Student: Which surface of the target does this antibody Fv cover? The target is a HicA family toxin from a type II toxin-antitoxin system.

Target sequence: MRTRPATPAEVDSWLTVLQQRGHLHHAQSGPDNTWTVQRERHSRPWTLHHPVLAMDWIEELVREIQQENPETRR

Starting binder: VH: EVTLKESGPALVKPTQTLTLTCTFSGFSFSTSRVAVGWIRQPPGKALEWLANIYWDDDKLYNPSLKNRLTISKDTSKNQVVLTMTNMDPVDTATYYCARAIIGRFNVWGQGTMVTVSS VL: DIQMTQSPSSLSASVGDRVTITCLASEDVQTFLAWYQQKPGKAPKLLIYATDKLQSGVPSRFSGSGSGTDYTLTISSLQPEDFATYYCQQAHKIPFTFGGGTKVEIK

Folding the sequences together gives this model.
Amino acid sequence: MRTRPATPAEVDSWLTVLQQRGHLHHAQSGPDNTWTVQRERHSRPWTLHHPVLAMDWIEELVREIQQENPETRR
Amino acid sequence: EVTLKESGPALVKPTQTLTLTCTFSGFSFSTSRVAVGWIRQPPGKALEWLANIYWDDDKLYNPSLKNRLTISKDTSKNQVVLTMTNMDPVDTATYYCARAIIGRFNVWGQGTMVTVSS
Amino acid sequence: DIQMTQSPSSLSASVGDRVTITCLASEDVQTFLAWYQQKPGKAPKLLIYATDKLQSGVPSRFSGSGSGTDYTLTISSLQPEDFATYYCQQAHKIPFTFGGGTKVEIK
């Protein structure tokens, strides 16, 4: 649970874990607090701008994973 | 059922500070990972985003207004407070609070009209 | 700041018409695009988020599409309750910005 303002390091840690567990096809940090993410191999890559918005995206993905039936994903 | 309601003065004089309170129900910052934001709409014009505050006290401000805005929350009261300093007649608008998810606003209050005039 | 330009600014249509509203962003918003409906004297109501995802409780006659800088809201068969002003909004970068609106009126 996030109890303080989001940091770039926190975003990096979450994206690393999600990628390692197969929930993201690709994740990479970029300049000026940006991140490139790709949900699936055939998904369009997205750029996340700002640590708070990136953590929002991550939390929604985690919520989706916890509720998702594998047959209805992607 | 999720609801939000704005409260504050209907009339403010130029240079005064506006304080608006958003009281909401059907969710709380202690049980939900959400944000509450403020958006305003001048009569007959487009919407302008002002600020968001998150359950963990993260805050986002419109950069054009950042030096005039302060957003805060009281989790136990289900309230969010916006203050806006140095009010001007161009700030006349309906002010809305809304629940935010990833920069989209999925439930809105009814809005409160604030008129700034001498 | 990302500028959102809507067209047309207003249109007249009849019940049953197919209505298309466009939203042009000044830079790529990567599908982080929402559509709102607002009736006079009322708060906006979220219709579509992430370009094409329908908000719960919104009729399926509403649909969205687009990518990059160009986005479209479509109402497949206009109903009496759909006469309103529609706004697009990007959620890609701070500040979140809205289009100028498109007023859909009775012909």

Tutor: It covers the target's N-terminal loop, a short strand and the helix that follows. VH meets the loop around R2 and the helix at V52, D56, E59 and E60. VL lies against the strand from W46 to H49 and reaches H50, L53 and W57. Numbering is sequential along each chain, with no antibody scheme applied. Nothing here is measured: both the structures and the effects of mutations are computed predictions.

Student: Could VH D56S, in CDR-H2, boost the binder's affinity?

Tutor: Yes, the predicted boost is large, and this variant becomes the incumbent, the design that later steps build on. The aspartate forms a salt bridge with target R2 and touches T3, whereas serine rests against R2 and hydrogen-bonds to it. Elsewhere, VH Y54 loses target D56, and VL Q30 no longer packs against target T47. These losses don't explain the gain. One possibility is that a second carboxylate so near VH D58 costs more than its salt bridge returns.

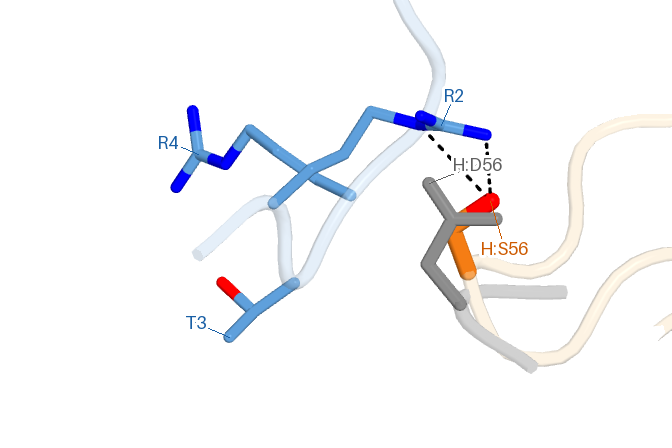
VH D56S beside target R2, T3 and R4, with the old side chain gray, the new one orange and target residues blue. These views use one predicted model apiece and draw its polar contacts as dashes; only those that persist from model to model count as bonds in the text.

Student: Does the VH I102R + VL H92S variant retain less affinity than the incumbent?

Tutor: No, it is predicted to hold more, so both mutations carry forward. In CDR-H3, arginine keeps isoleucine's contacts with target D56 and E60 and adds a salt bridge to E60, although it comes near the like-charged target R63. In CDR-L3, serine only grazes target H49, where histidine packs against it. The new charge pair may help, but neither mutation is tried alone.

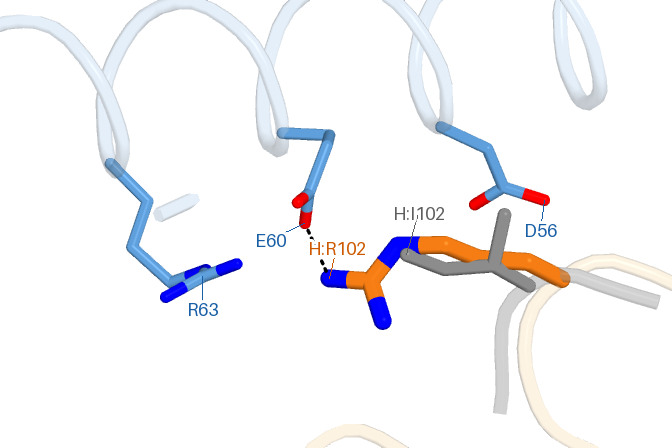
VH I102R with target D56, E60 and R63.

Student: How would you rate VL I94L as a modification to binding?

Tutor: Neutral, according to the prediction, and the incumbent stays. Either isomer at this CDR-L3 position lies against target H50 and L53. VH L60 loses touch with target H50, apparently at little cost.

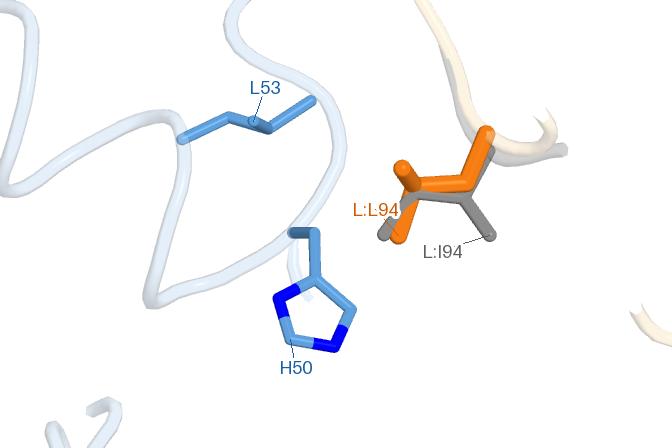
VL I94L with target H50 and L53.

Student: Could VL Q30E give the binder a tighter hold?

Tutor: No, the modelled hold is looser, so glutamine stays. Both CDR-L1 side chains sit against target W46 and T47 and hydrogen-bond to the T47 backbone, so the contacts don't explain the drop. Perhaps a charged group pays more for shedding water against this strand.

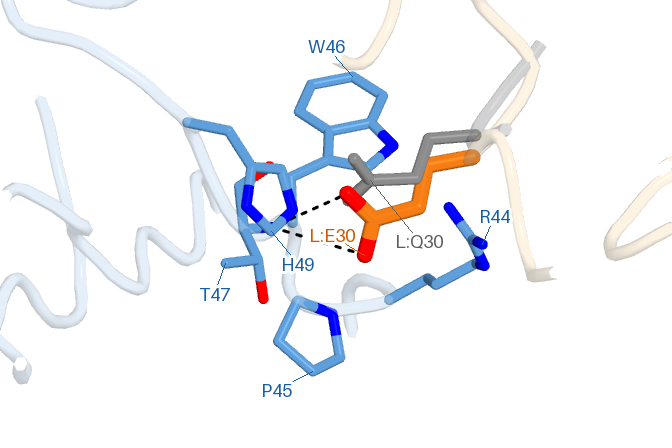
VL Q30E with target R44, P45, W46, T47 and H49.

Student: Suppose someone swaps in VL F96V. Is that an upgrade?

Tutor: No, it is a large predicted downgrade and is dropped. Phenylalanine reaches from CDR-L3 to L53 on the target helix, while valine makes no lasting contact with the target. Valine is hydrophobic too, but probably too short to cover that leucine.

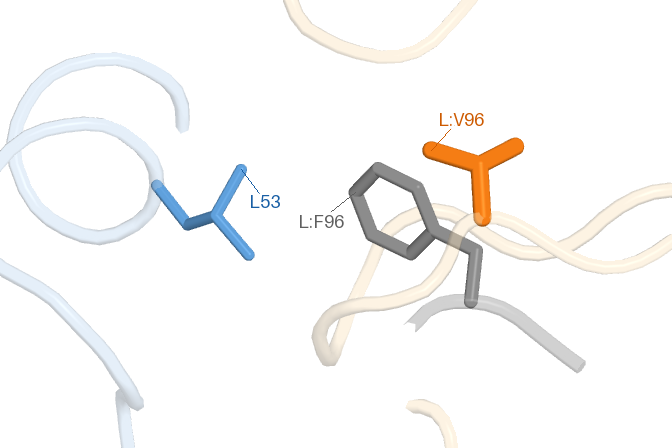
VL F96V with target L53.

Student: Could VH S56E strengthen binding?

Tutor: No, it is expected to weaken it, and serine remains. In the incumbent, serine touches target R2 and R4. Glutamate keeps both contacts and adds a salt bridge to R2. Both acidic residues tried here make that bridge and both trail serine, which suggests that a small, neutral side chain suits the position better.

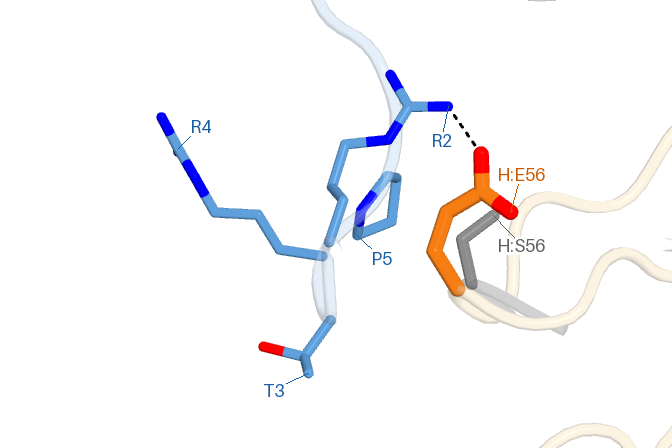
VH S56E with target R2, T3, R4 and P5.

Student: Does the VH D58I variant retain less affinity than the incumbent?

Tutor: Yes, far less in the prediction, so it is set aside. This CDR-H2 aspartate forms a salt bridge with target R2, hydrogen-bonds to the A6 backbone and nestles against P5 and V52. Isoleucine touches A6 and V52 but can make neither polar interaction, which probably accounts for the drop. VH S56 picks up target P5, while VH R33 loses target M1 and VH L60 loses target V52.

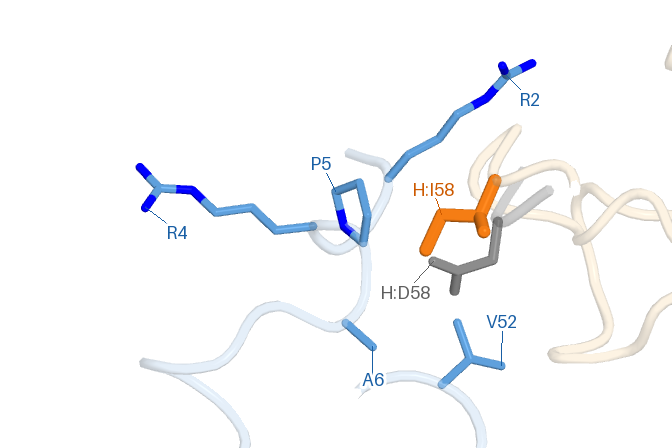
VH D58I with target R2, R4, P5, A6 and V52.

Student: Rate VL Q30H for its effect on binding.

Tutor: Most likely neutral, as computed, so the incumbent stands. Histidine reproduces glutamine's packing against target W46 and T47 and its hydrogen bond to the T47 backbone. Set beside the glutamate step, this suggests that the site accepts different polar shapes more readily than a negative charge.

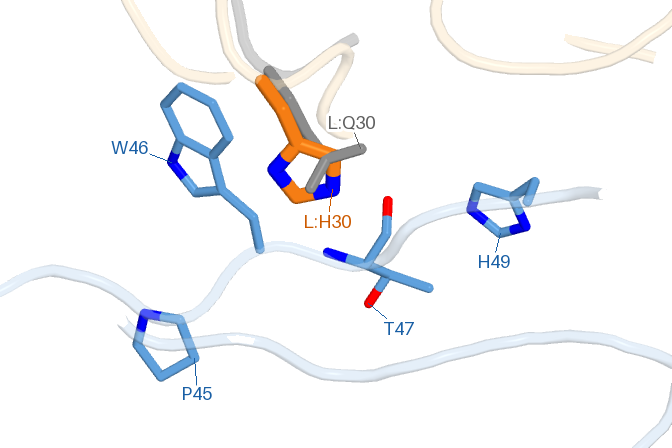
VL Q30H with target P45, W46, T47 and H49.

Student: Could VH D58A + VH L60F tighten the hold on the target?

Tutor: No, the predicted hold is much looser, and neither is kept. Alanine still touches target P5 and V52 but gives up the salt bridge to R2 and the hydrogen bond to A6. Phenylalanine meets target H50 and V52, as leucine does. Meanwhile VL I94 loses target H50, and VL F96 loses target L53. The missing carboxylate is a plausible cause, but the larger ring may also disturb its neighbors, and this step cannot separate the two.

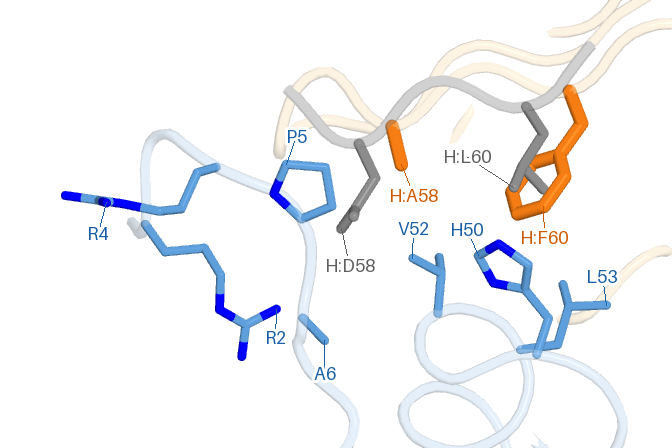
VH D58A + VH L60F with target R2, P5, A6, H50, V52 and L53.

Student: Suppose VH W55Y + VH R102A go in. Would that be an upgrade for binding?

Tutor: Yes, a predicted upgrade, and the pair joins the incumbent. Tryptophan lies against target R2 and hydrogen-bonds to its backbone. Tyrosine touches M1, R2 and E59 and hydrogen-bonds to E59 instead, spanning the target's loop and helix.

Alanine at VH 102 touches only target E60, giving up the salt bridge but also removing a positive charge near target R63. VH R104 now pairs with E60, and VH Y54 regains its packing and hydrogen bond with target D56. The small residue may leave its neighbors room to engage, though the credit belongs to the two mutations jointly.

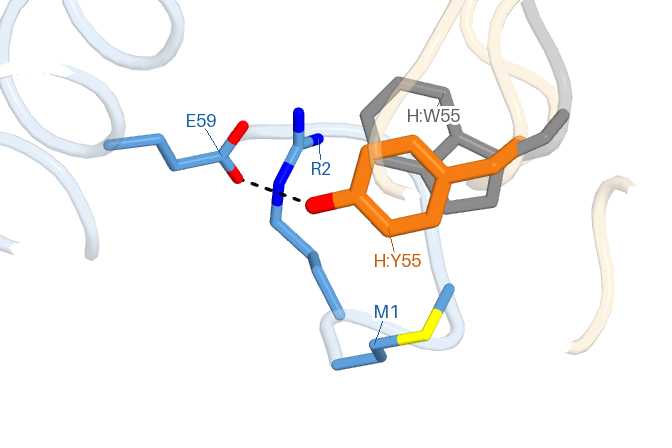
VH W55Y with target M1, R2 and E59.

Student: Could VH R33M + VL I94V boost affinity?

Tutor: No, computed binding stays about level, and the incumbent is unchanged. Methionine in CDR-H1 keeps arginine's contact with target M1 and adds E59, while valine keeps target L53 but loses H50. Hydrogen bonds also appear between VH Y55 and the target R2 backbone, and between the VL Q30 backbone and target W46. Either the effects are small or they cancel.

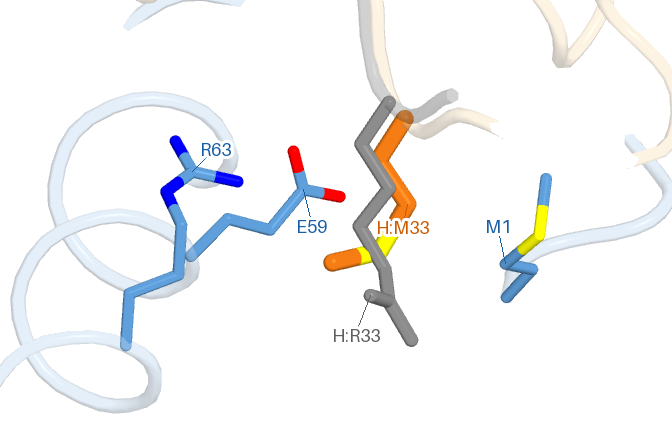
VH R33M with target M1, E59 and R63.

Student: Does VH S32W + VL K93N leave less affinity than the incumbent has?

Tutor: Yes, less is predicted, so both are discarded. Serine only brushes target M1, whereas tryptophan settles against target E59. Asparagine touches target H49, as lysine does. However, VH R33, Y55 and A102 lose their packing against target M1, E59 and E60, respectively. The bulky ring may be displacing them, although a cost from losing the lysine cannot be excluded.

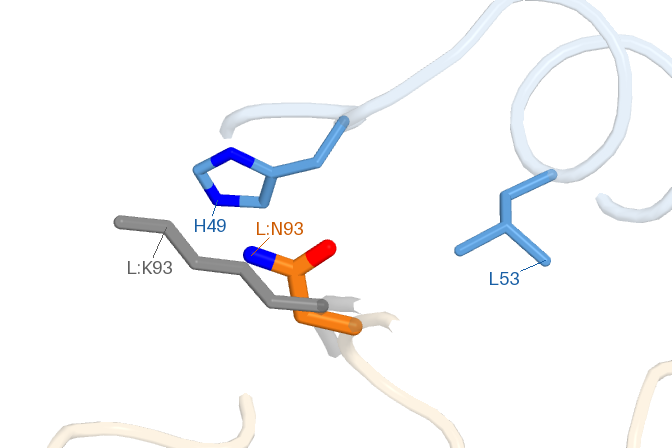
VL K93N with target H49 and L53.

Student: How do you rate VH R33S + VH G103A?

Tutor: Probably neutral for modelled binding, so neither carries forward. Serine all but loses arginine's contact with target M1, and alanine, like glycine, hardly reaches target D56. VH Y55 trades its packing against target E59 for a hydrogen bond to the R2 backbone, and the VL Q30 backbone gains one to target W46. Both steps that replace VH R33 come out level, so it seems dispensable.

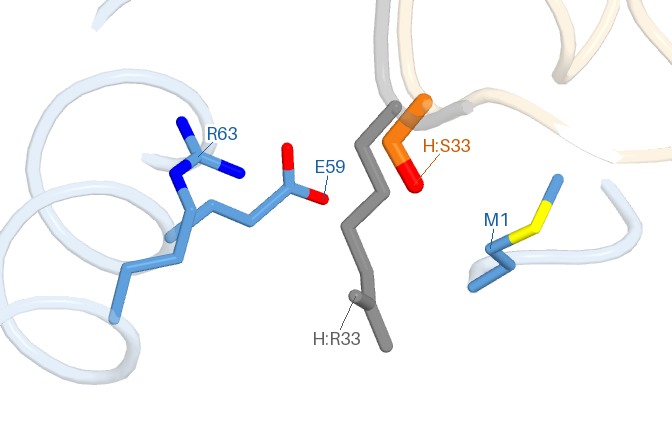
VH R33S with target M1, E59 and R63.

Student: Could VH D58E + VH A102L give a tighter hold?

Tutor: No, a far looser one is predicted, and the incumbent stays. Glutamate keeps aspartate's interactions with target R2, P5, A6 and V52. Leucine touches target D56 as well as E60, and VH S56 gains a backbone-to-backbone hydrogen bond with target R4. Against that, VH Y54 loses target D56 and VH R104 loses its salt bridge to target E60. Leucine may crowd out those interactions, or the longer glutamate may fit with strain, but neither effect is isolated.

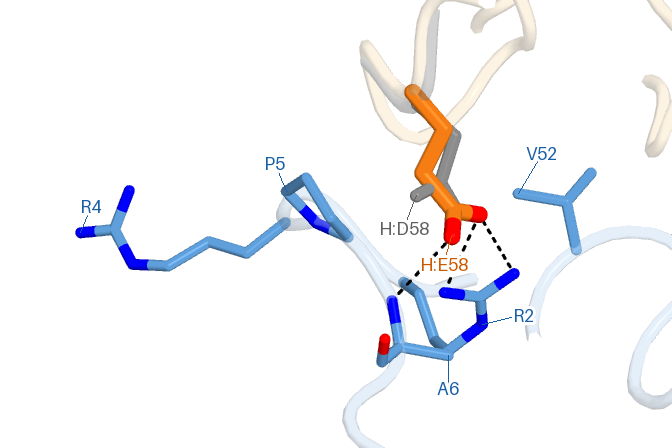
VH D58E with target R2, R4, P5, A6 and V52.

Student: Suppose someone swaps in VH D58L. Would binding improve?

Tutor: No, it is a large predicted downgrade and is not kept. No reliable bound arrangement emerges, so there are no new contacts to describe. Leucine resembles aspartate in shape but cannot pair with target R2 or hydrogen-bond through its side chain to A6, so the likely problem is the same as for isoleucine.

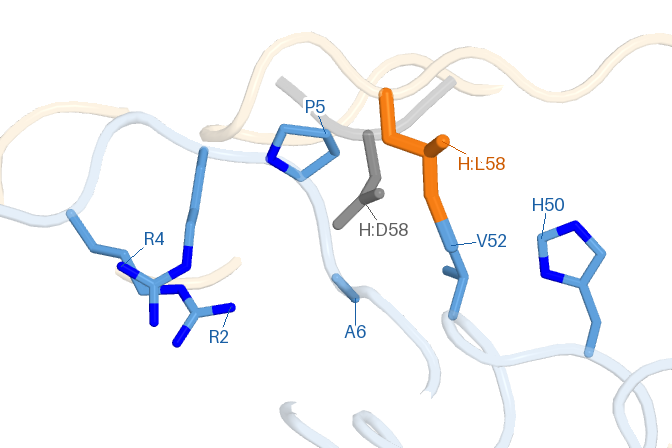
VH D58L with target R2, R4, P5, A6, H50 and V52.

Student: Which design ranks best overall?

Tutor: The one carrying VH W55Y + VH D56S + VH I102A + VL H92S, with VH 102 passing through arginine on the way. It is predicted to bind far better than the start, and its interface is modelled with confidence.

Its sequence: VH: EVTLKESGPALVKPTQTLTLTCTFSGFSFSTSRVAVGWIRQPPGKALEWLANIYYSDDKLYNPSLKNRLTISKDTSKNQVVLTMTNMDPVDTATYYCARAIAGRFNVWGQGTMVTVSS VL: DIQMTQSPSSLSASVGDRVTITCLASEDVQTFLAWYQQKPGKAPKLLIYATDKLQSGVPSRFSGSGSGTDYTLTISSLQPEDFATYYCQQASKIPFTFGGGTKVEIK

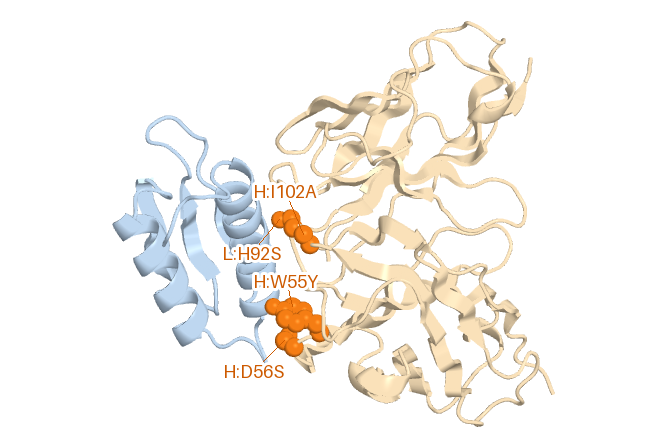
The whole final complex, with the target pale blue, the binder pale orange and side chains that differ from the start as orange spheres.

Student: So what does this target want from a binder?

Tutor: At the target's N-terminal loop, the predictions favor aspartate at VH 58, engaging R2 and the A6 backbone, beside a small, neutral serine at VH 56. On the helix, they favor a large hydrophobic side chain, VL F96, reaching target L53. In the best design, VH Y54, Y55 and R104 give polar partners to target D56, E59 and E60, respectively, alongside a small VH 102, though these are never tested singly.

Along the strand, they favor glutamine or histidine at VL 30, bonding to the target T47 backbone. VL F32 covers target W46 and W57, and VL D28 pairs with target R44, but neither is varied. VH 33 and VL 94 appear tolerant of the changes tried.

The predictions argue against replacing VH D58, shrinking VL F96, placing an acid at VH 56 or VL 30 and, less certainly, adding bulk at VH 32.